Engineer: A phenylalanine juts from a helix of the target, an HPt domain-containing protein from Arthrobacter sp. RIT-PI-e. How does the starting nanobody meet it?

Target sequence: MAAPLLDRRVLEDMERDFPDSMVVARFADDFCATLQGKLDRLGAALGGSDRVDAHDAVLSLTSSAAMVGAQRLSQTARATERQIAAGDLEAAARSLALLCGCGIETRQELQRTYLTHH

Starting nanobody, numbered sequentially: QVQLQESGGGLVQAGGSLRLSCAASGRTSGIALMGWFRQAPGKEREFVAAVRLGEGSTYYADSVKGRFTISRDNAKNTVFLQMNSLKPEDTAVYYCAGVGVVLRGGFFTKKTYWGKGTQVTVSS

Computed backbone of the complex, before any changes:
Amino acid sequence: MAAPLLDRRVLEDMERDFPDSMVVARFADDFCATLQGKLDRLGAALGGSDRVDAHDAVLSLTSSAAMVGAQRLSQTARATERQIAAGDLEAAARSLALLCGCGIETRQELQRTYLTHH
Amino acid sequence: QVQLQESGGGLVQAGGSLRLSCAASGRTSGIALMGWFRQAPGKEREFVAAVRLGEGSTYYADSVKGRFTISRDNAKNTVFLQMNSLKPEDTAVYYCAGVGVVLRGGFFTKKTYWGKGTQVTVSS
Repeated sequence: MAAPLLDRRVLEDMERDFPDSMVVARFADDFCATLQGKLDRLGAALGGSDRVDAHDAVLSLTSSAAMVGAQRLSQTARATERQIAAGDLEAAARSLALLCGCGIETRQELQRTYLTHH
Repeated sequence: QVQLQESGGGLVQAGGSLRLSCAASGRTSGIALMGWFRQAPGKEREFVAAVRLGEGSTYYADSVKGRFTISRDNAKNTVFLQMNSLKPEDTAVYYCAGVGVVLRGGFFTKKTYWGKGTQVTVSS
């Protein structure tokens, strides 16, 4: 695979900015807690053929995933964003299962490797 | 490509209040977290407060919880730090920071932007 499920260097680099607090762990936990809502928003927008909201939803997902080092999820979401920008909402909707599966794996990996002590 | 400008620092007596502002300009669309750090003379930089720009979640260092409040102006890329019940140990240069991602070689990389800092001095 070209992109790892979780690039731990991103959160480790963020910890250098936040050395005296649990802020990075809380930030990553907030991602896990809000991930399903972001996926649900994208799915609803695609199901309603709301291209503008689908585009906004997928950009939010891409950015949020990238900030925790979820490279595979963020790259998969970026590919879906390109489908939406091209007007191919059916291809984007078919990508939802892949995004949801990647999201579950990403949350589990964050919980297993980073959040186990927080 | 991103510039952060702090304002609102100054001299205040213990128990007093100050409000810091940080305005972000330039290519700000990739910033997901904005906040404040501080550095006292002879000490390492320490985290103070941050806000997640999408969901609005806030994060505070234990030393400032209940006294400081971070907020943002969603229509402008500006964050504020309301500092109440100030203590001499709050004396420091306060730096605004913006944390985001940039795409480099096909992968997202974290990028942190720093302001120049504004002095806060709390006299006893």

Analyst: Every structure and effect here is predicted, and none rests on measured binding. That phenylalanine, target F27, lies against the binder's L33 in CDR1 and R52 and Y59 in CDR2. Framework residues F37 and F47 cover target F18. CDR3 stretches from the target's acidic D13 and D17, across M67, to Q71 and R78.

Engineer: What does A32H+F108Y do?

Analyst: Predicted affinity is essentially unchanged. In CDR1, H32 keeps alanine's contact with target M67 and adds a hydrogen bond to S63. In CDR3, Y108 hydrogen-bonds to target E81 but gives up the phenylalanine's contacts with A66, Q71, S74 and R78. Gains and losses may cancel, and the parent sequence stays.

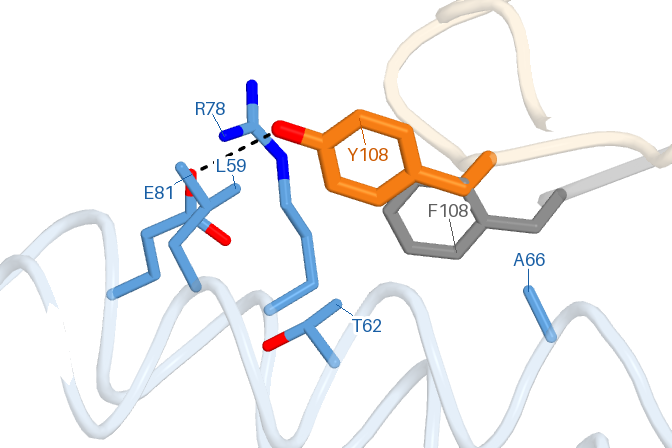
F108Y near target T62, A66, R78 and E81, with the old binder laid onto the new pose; old side chains are gray, new ones orange and target residues blue. Here and below, any dashes link polar atoms that lie close in one sampled model; the text follows the consensus of the predictions, so the two can differ.

Engineer: And L33M+E55D+T112V?

Analyst: Predicted affinity falls sharply, and the complex cannot be modelled reliably. In the parent sequence, L33 touches target F18 and F27, E55 forms a salt bridge with target K38, and T112 hydrogen-bonds to target D17. Aspartate has less reach and valine has no hydroxyl, so both polar links may suffer.

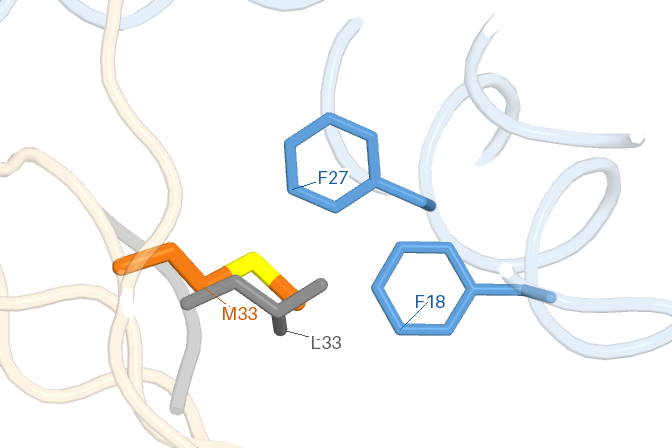
L33M beside target F18 and F27.

Engineer: How about R52G+F107T+K110Y?

Analyst: Predicted affinity holds about level, so nothing is kept. Glycine loses R52's hydrogen bond to the target F27 backbone, and T107 leaves target A3 and Q71 to graze R9. Y110 replaces lysine's salt bridges to target D13 and D17 with a hydrogen bond to D17, still lying against D13 and M14. The tyrosine could be offsetting losses elsewhere.

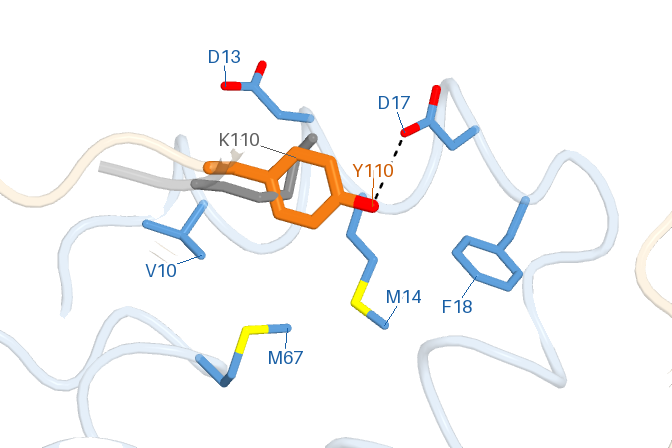
K110Y among target V10, D13, M14, D17, F18 and M67.

Engineer: What happens with S57N+G106V+K110Y?

Analyst: Predicted affinity rises greatly, and this variant becomes the parent sequence. In CDR2, serine only brushes target D30, whereas the longer N57 hydrogen-bonds to it. V106 retains glycine's backbone bond to target Q75. Y110 spreads over target V10, D13, M14 and D17, bonding to D17. A ring with a hydroxyl plausibly suits that partly oily, partly acidic patch, though no single mutation can take the credit.

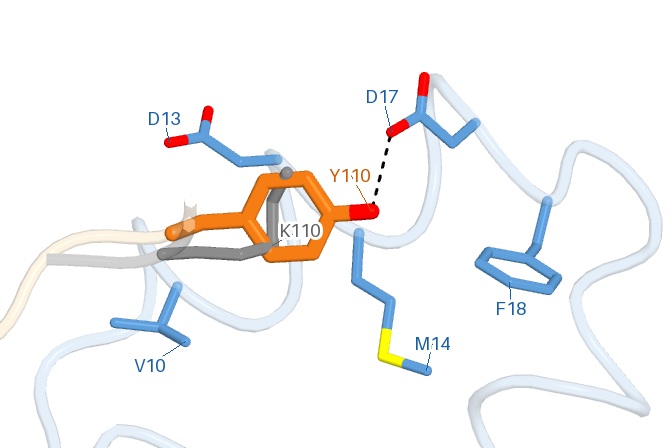
K110Y against target V10, D13, M14, D17 and F18.

Engineer: On that background, what about A32H+Y59M+F108Y?

Analyst: This is expected to be a weaker binder, and it is dropped. Y59 spans target V23, R26, F27 and D30, hydrogen-bonding to D30, while methionine touches only V23. The binder's E55 also loses its salt bridge to target K38. H32 adds contacts and Y108 keeps those of phenylalanine, so position 59 is the likeliest cause.

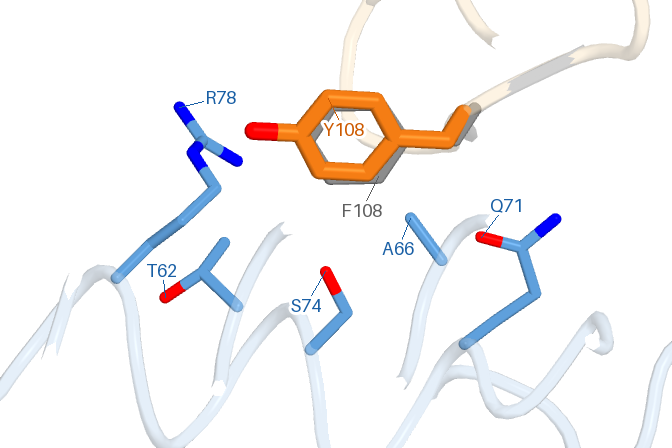
F108Y with target T62, A66, Q71, S74 and R78.

Engineer: What is the effect of L33F+F108D+Y110D?

Analyst: A large decrease in predicted affinity, with no dependable binding geometry. The aspartates remove the rings lying against target A66 and M14, and D110 would bring negative charge toward target D13 and D17. F33 may also crowd the target phenylalanines that leucine touches.

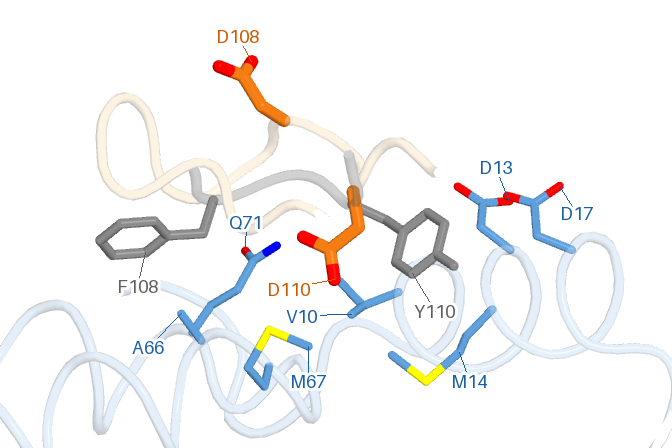
Y110D and F108D near target V10, D13, M14, D17, A66, M67 and Q71.

Engineer: Where does Y59W+V101K+F107Y land?

Analyst: Predicted affinity is far lower, and the nanobody's placement is uncertain. Lysine would put a charge where CDR3's V101 meets the nonpolar target A66 and M67. Tryptophan lacks the hydroxyl that Y59 offers target D30, and Y107 adds one near target A3, P4 and Q71. Their separate effects are unknown.

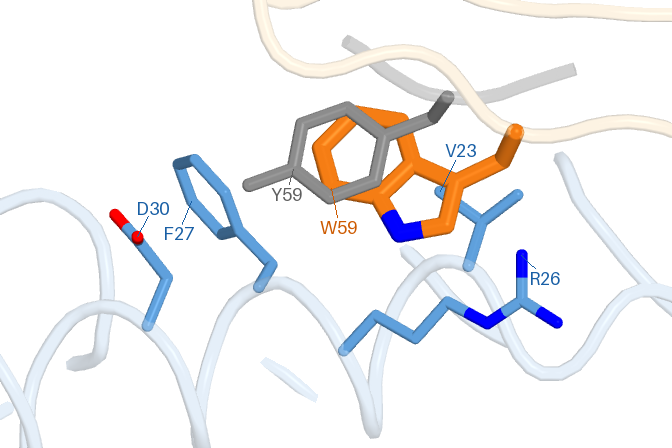
Y59W beside target V23, R26, F27 and D30.

Engineer: And R52G+F108L?

Analyst: Predicted affinity decreases. G52 again loses contact with target F27. L108 stays on target A66 but shifts from T62, S74 and R78 toward V10 and G69, while neighbouring F107 leaves target A3 and P4. Since R52G appears earlier in a neutral variant, the displaced CDR3 is a reasonable suspect, although the backgrounds differ.

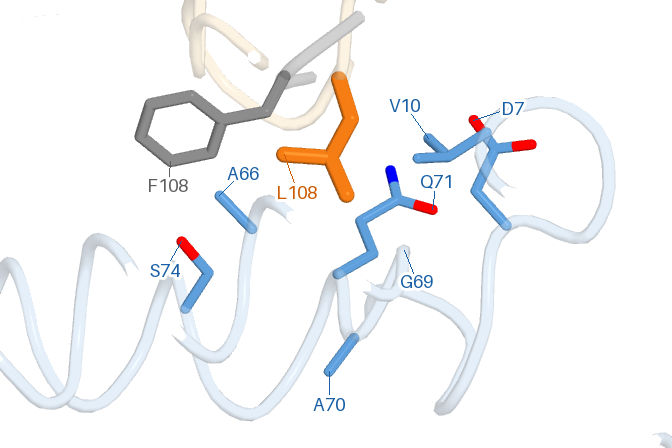
F108L among target D7, V10, A66, G69, Q71 and S74.

Engineer: What comes of Y59F+F107V?

Analyst: It is expected to be a much weaker binder. F59 still touches target V23 and R26, but loses F27 and, lacking a hydroxyl, the bond to D30. The binder's N57 also packs less against D30. V107 only skims target Q71, where phenylalanine also reaches A3 and P4. Both ends of the interface thin out, so either mutation could matter.

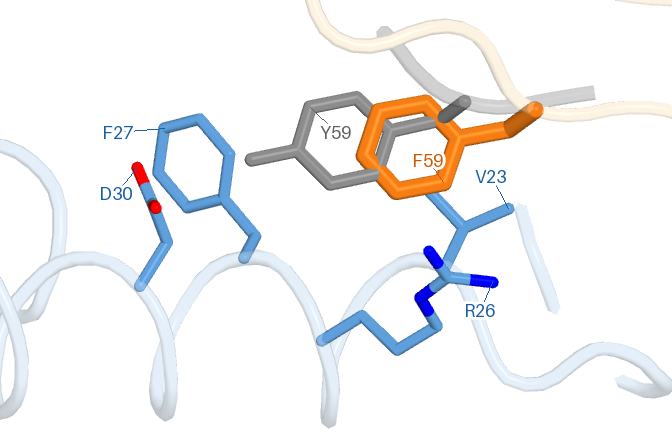
Y59F with target V23, R26, F27 and D30.

Engineer: How does Y59V+Y110N fare?

Analyst: Predicted affinity falls steeply, and no credible complex emerges. Each tyrosine covers a stretch of target helix and bonds to an aspartate, Y59 to D30 and Y110 to D17. Valine and asparagine are probably too short to do both jobs.

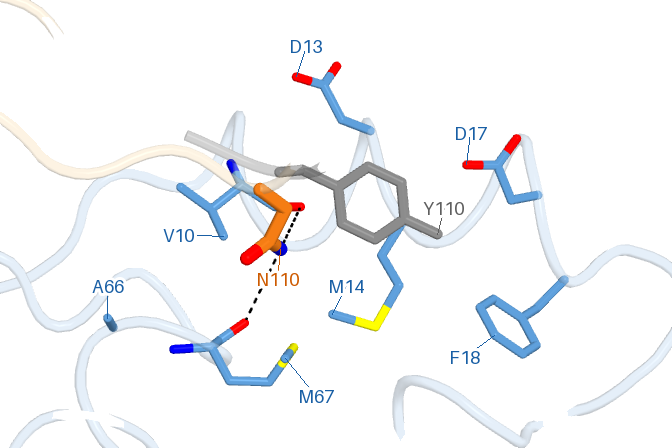
Y110N near target V10, D13, M14, D17, F18 and M67.

Engineer: What about N57R+G100F?

Analyst: Predicted affinity is much lower, with the binding mode unresolved. Arginine might pair with target D30 in place of N57's hydrogen bond, but it is longer and target R26 is nearby. G100 in CDR3 scarcely meets target M67, and a phenylalanine there could crowd the interface or reshape the loop.

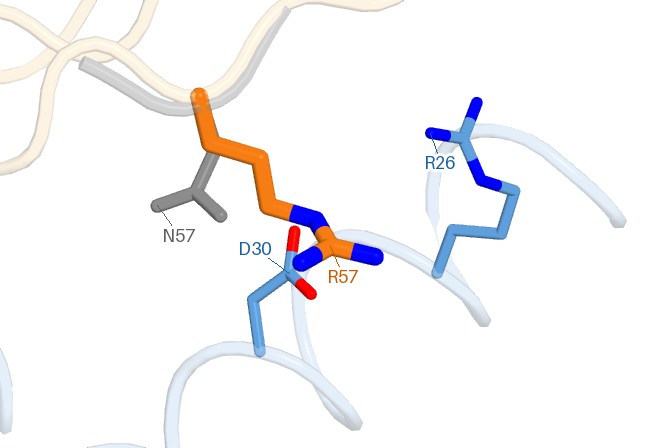
N57R near target R26 and D30, with the variant laid onto the parent sequence's pose.

Engineer: And L33V+Y59S?

Analyst: Again predicted affinity decreases greatly, without a trustworthy pose. Both mutations shorten side chains that rest on target F27. Serine keeps a hydroxyl, but presumably cannot carry it as far as target D30 or replace the ring's packing.

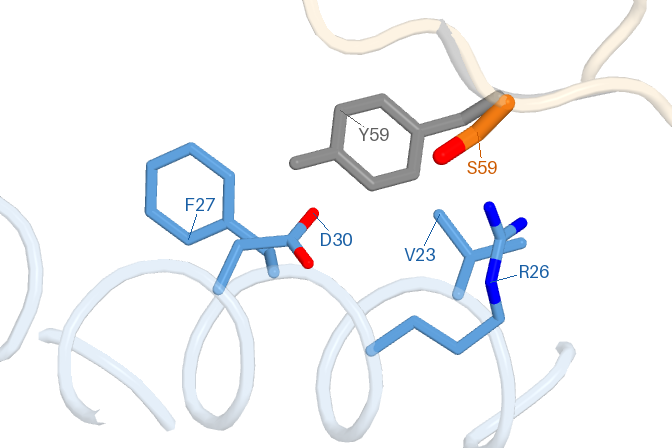
Y59S near target V23, R26, F27 and D30, with the variant laid onto the parent sequence's pose.

Engineer: What does F108V+Y110R give?

Analyst: A far lower predicted affinity. V108 retains target T62 and R78 but loses A66, Q71 and S74. R110 might seem suited to target D13 and D17, yet it rests on M67 and forms no salt bridge. Complementary charge apparently does not make up for the missing rings.

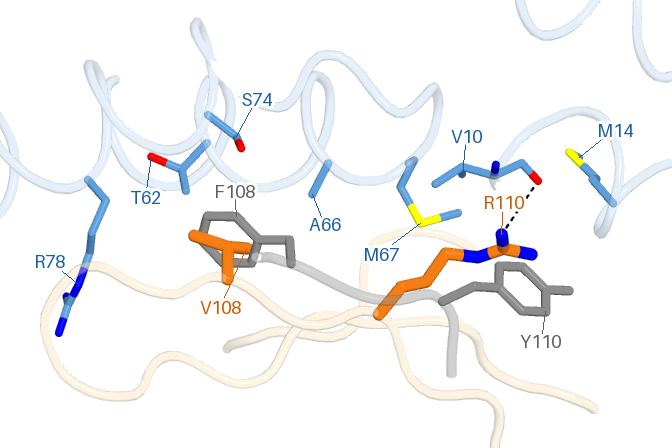
F108V and Y110R near target V10, M14, T62, A66, M67, S74 and R78, with the old binder laid onto the new pose.

Engineer: How about F108P+K111Y?

Analyst: Predicted affinity falls. Proline gives up phenylalanine's packing and its backbone bond to target Q71, merely grazing V10, and F107 slips off target A3 and P4. Position 111 in CDR3 makes no lasting contact with either side chain, which points to the proline, perhaps through loop shape as well as lost surface.

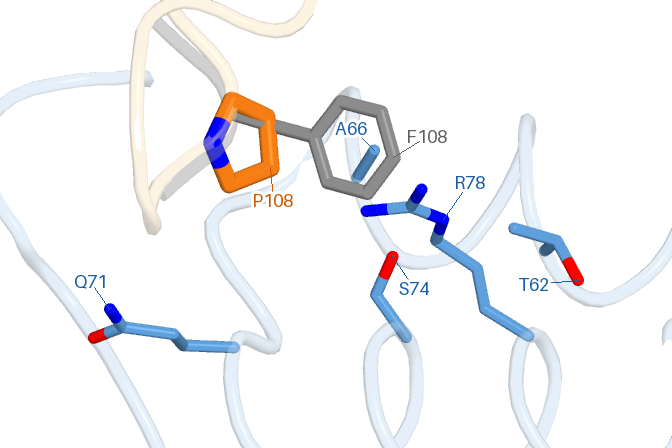
F108P with target T62, A66, Q71, S74 and R78.

Engineer: What follows from R52S+N57S+F107N?

Analyst: This variant is expected to be a far weaker binder. S52 loses the bond to the target F27 backbone, S57 loses the one to target D30, and N107 leaves target A3 and P4. All the replacements are smaller and only brush the surface, so the losses may add up.

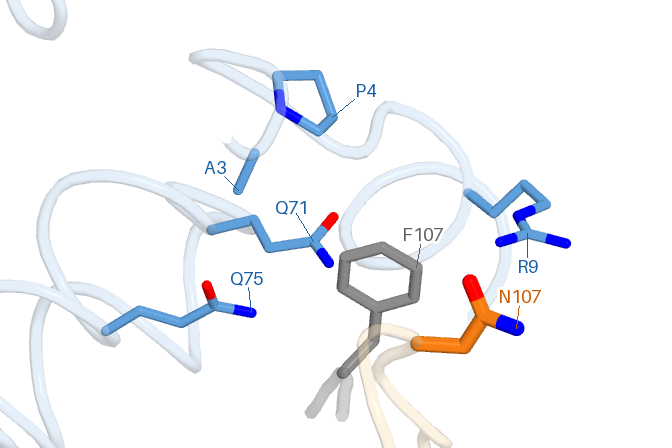
F107N near target A3, P4, R9, Q71 and Q75.

Engineer: And T58I+V99L?

Analyst: Predicted affinity increases, making this the new parent sequence. In CDR2, I58 loses threonine's backbone bond to target R26. In CDR3, L99 touches target F18 as valine does, and may fill that space better. Meanwhile, the binder's R52 trades its bond to the target F27 backbone for one to T34, approaching the like-charged K38, and Y110 gains target M67. These mixed changes do not clearly explain the gain.

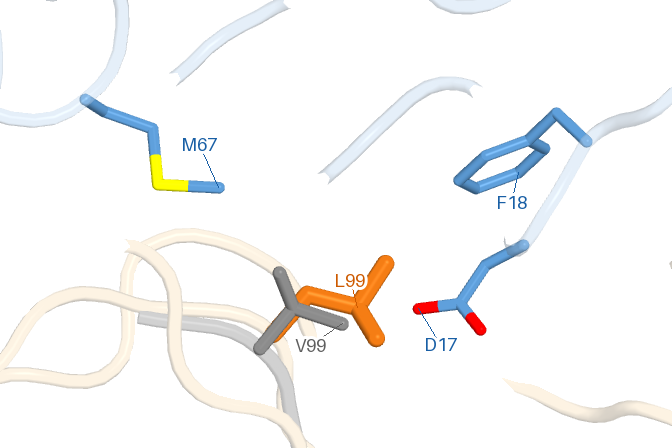
V99L beside target D17, F18 and M67.

Engineer: From there, what does R52W+V101L+Y110F do?

Analyst: Predicted affinity falls a long way, and the docked arrangement is unreliable. Tryptophan is unlikely to reproduce R52's hydrogen bonds to target T34 and S64. Phenylalanine cannot make Y110's bond to target D17, and leucine may be too bulky against target A66 and M67.

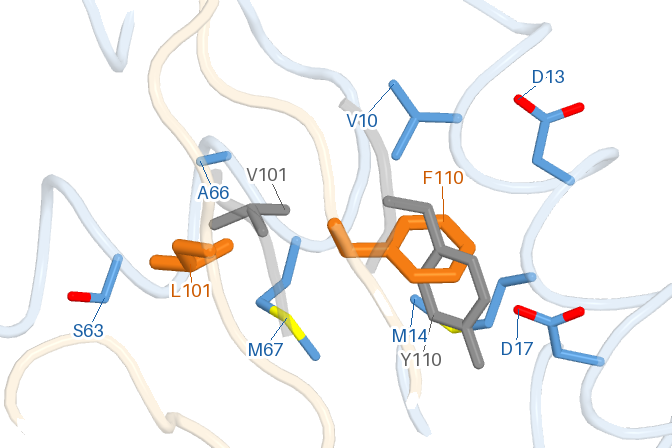
Y110F and V101L among target V10, D13, M14, D17, S63, A66 and M67.

Engineer: What about V101Y+Y110M?

Analyst: Predicted affinity is far lower. Y101 keeps valine's contacts with target A66 and M67 and adds S63. M110 touches target V10 and M67, but abandons D13, M14 and the bond to D17. That loss seems the likelier cause, though the larger residue at 101 could contribute.

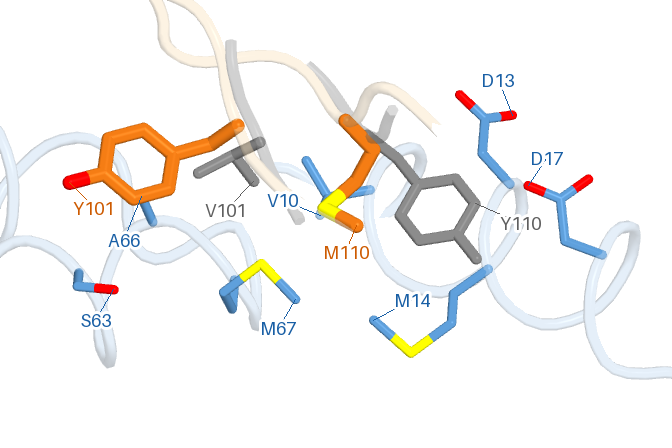
Y110M and V101Y among target V10, D13, M14, D17, S63, A66 and M67.

Engineer: Which design comes out best overall?

Analyst: The one carrying S57N+T58I+V99L+G106V+K110Y. Its predicted affinity is far higher than the starting nanobody's, and its interface is modelled with confidence.

Final sequence: QVQLQESGGGLVQAGGSLRLSCAASGRTSGIALMGWFRQAPGKEREFVAAVRLGEGNIYYADSVKGRFTISRDNAKNTVFLQMNSLKPEDTAVYYCAGLGVVLRGVFFTYKTYWGKGTQVTVSS

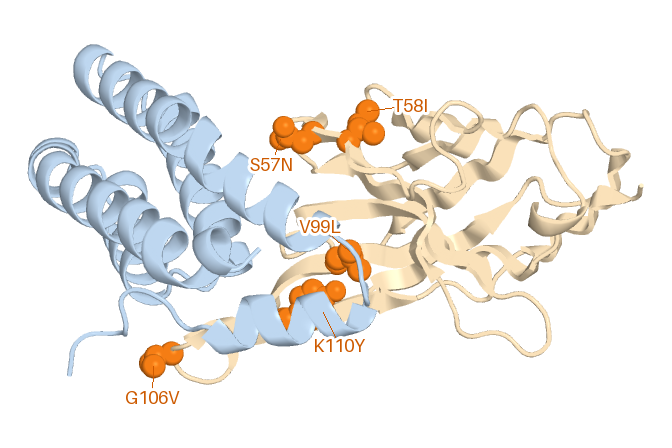
The whole final complex, with the target pale blue, the binder pale orange and side chains that differ from the start as orange spheres.

Engineer: So what does this target want from a binder?

Analyst: The predictions favor tyrosines at binder positions 59 and 110, each lying along a helix and hydrogen-bonding to a target aspartate, D30 and D17 respectively. They also favor asparagine at 57 as another partner for D30, and aromatic rings at 107 and 108, reaching target A3 and P4 and the T62 to R78 surface. Tyrosine appears tolerable at 108.

Between these anchors, the favored design has medium-sized nonpolar side chains: L33 on target F27, L99 on target F18 and V101 on target A66 and M67. Its R52, E55 and T112 supply polar links to target T34, K38 and D17.

The predictions argue against replacing either tyrosine, shrinking 108, adding bulk at 100 or 101, and placing charge against nonpolar patches or acid beside target D13 and D17. Because every variant combines mutations, these preferences are inferences, best supported at 59, 108 and 110, where the pattern recurs.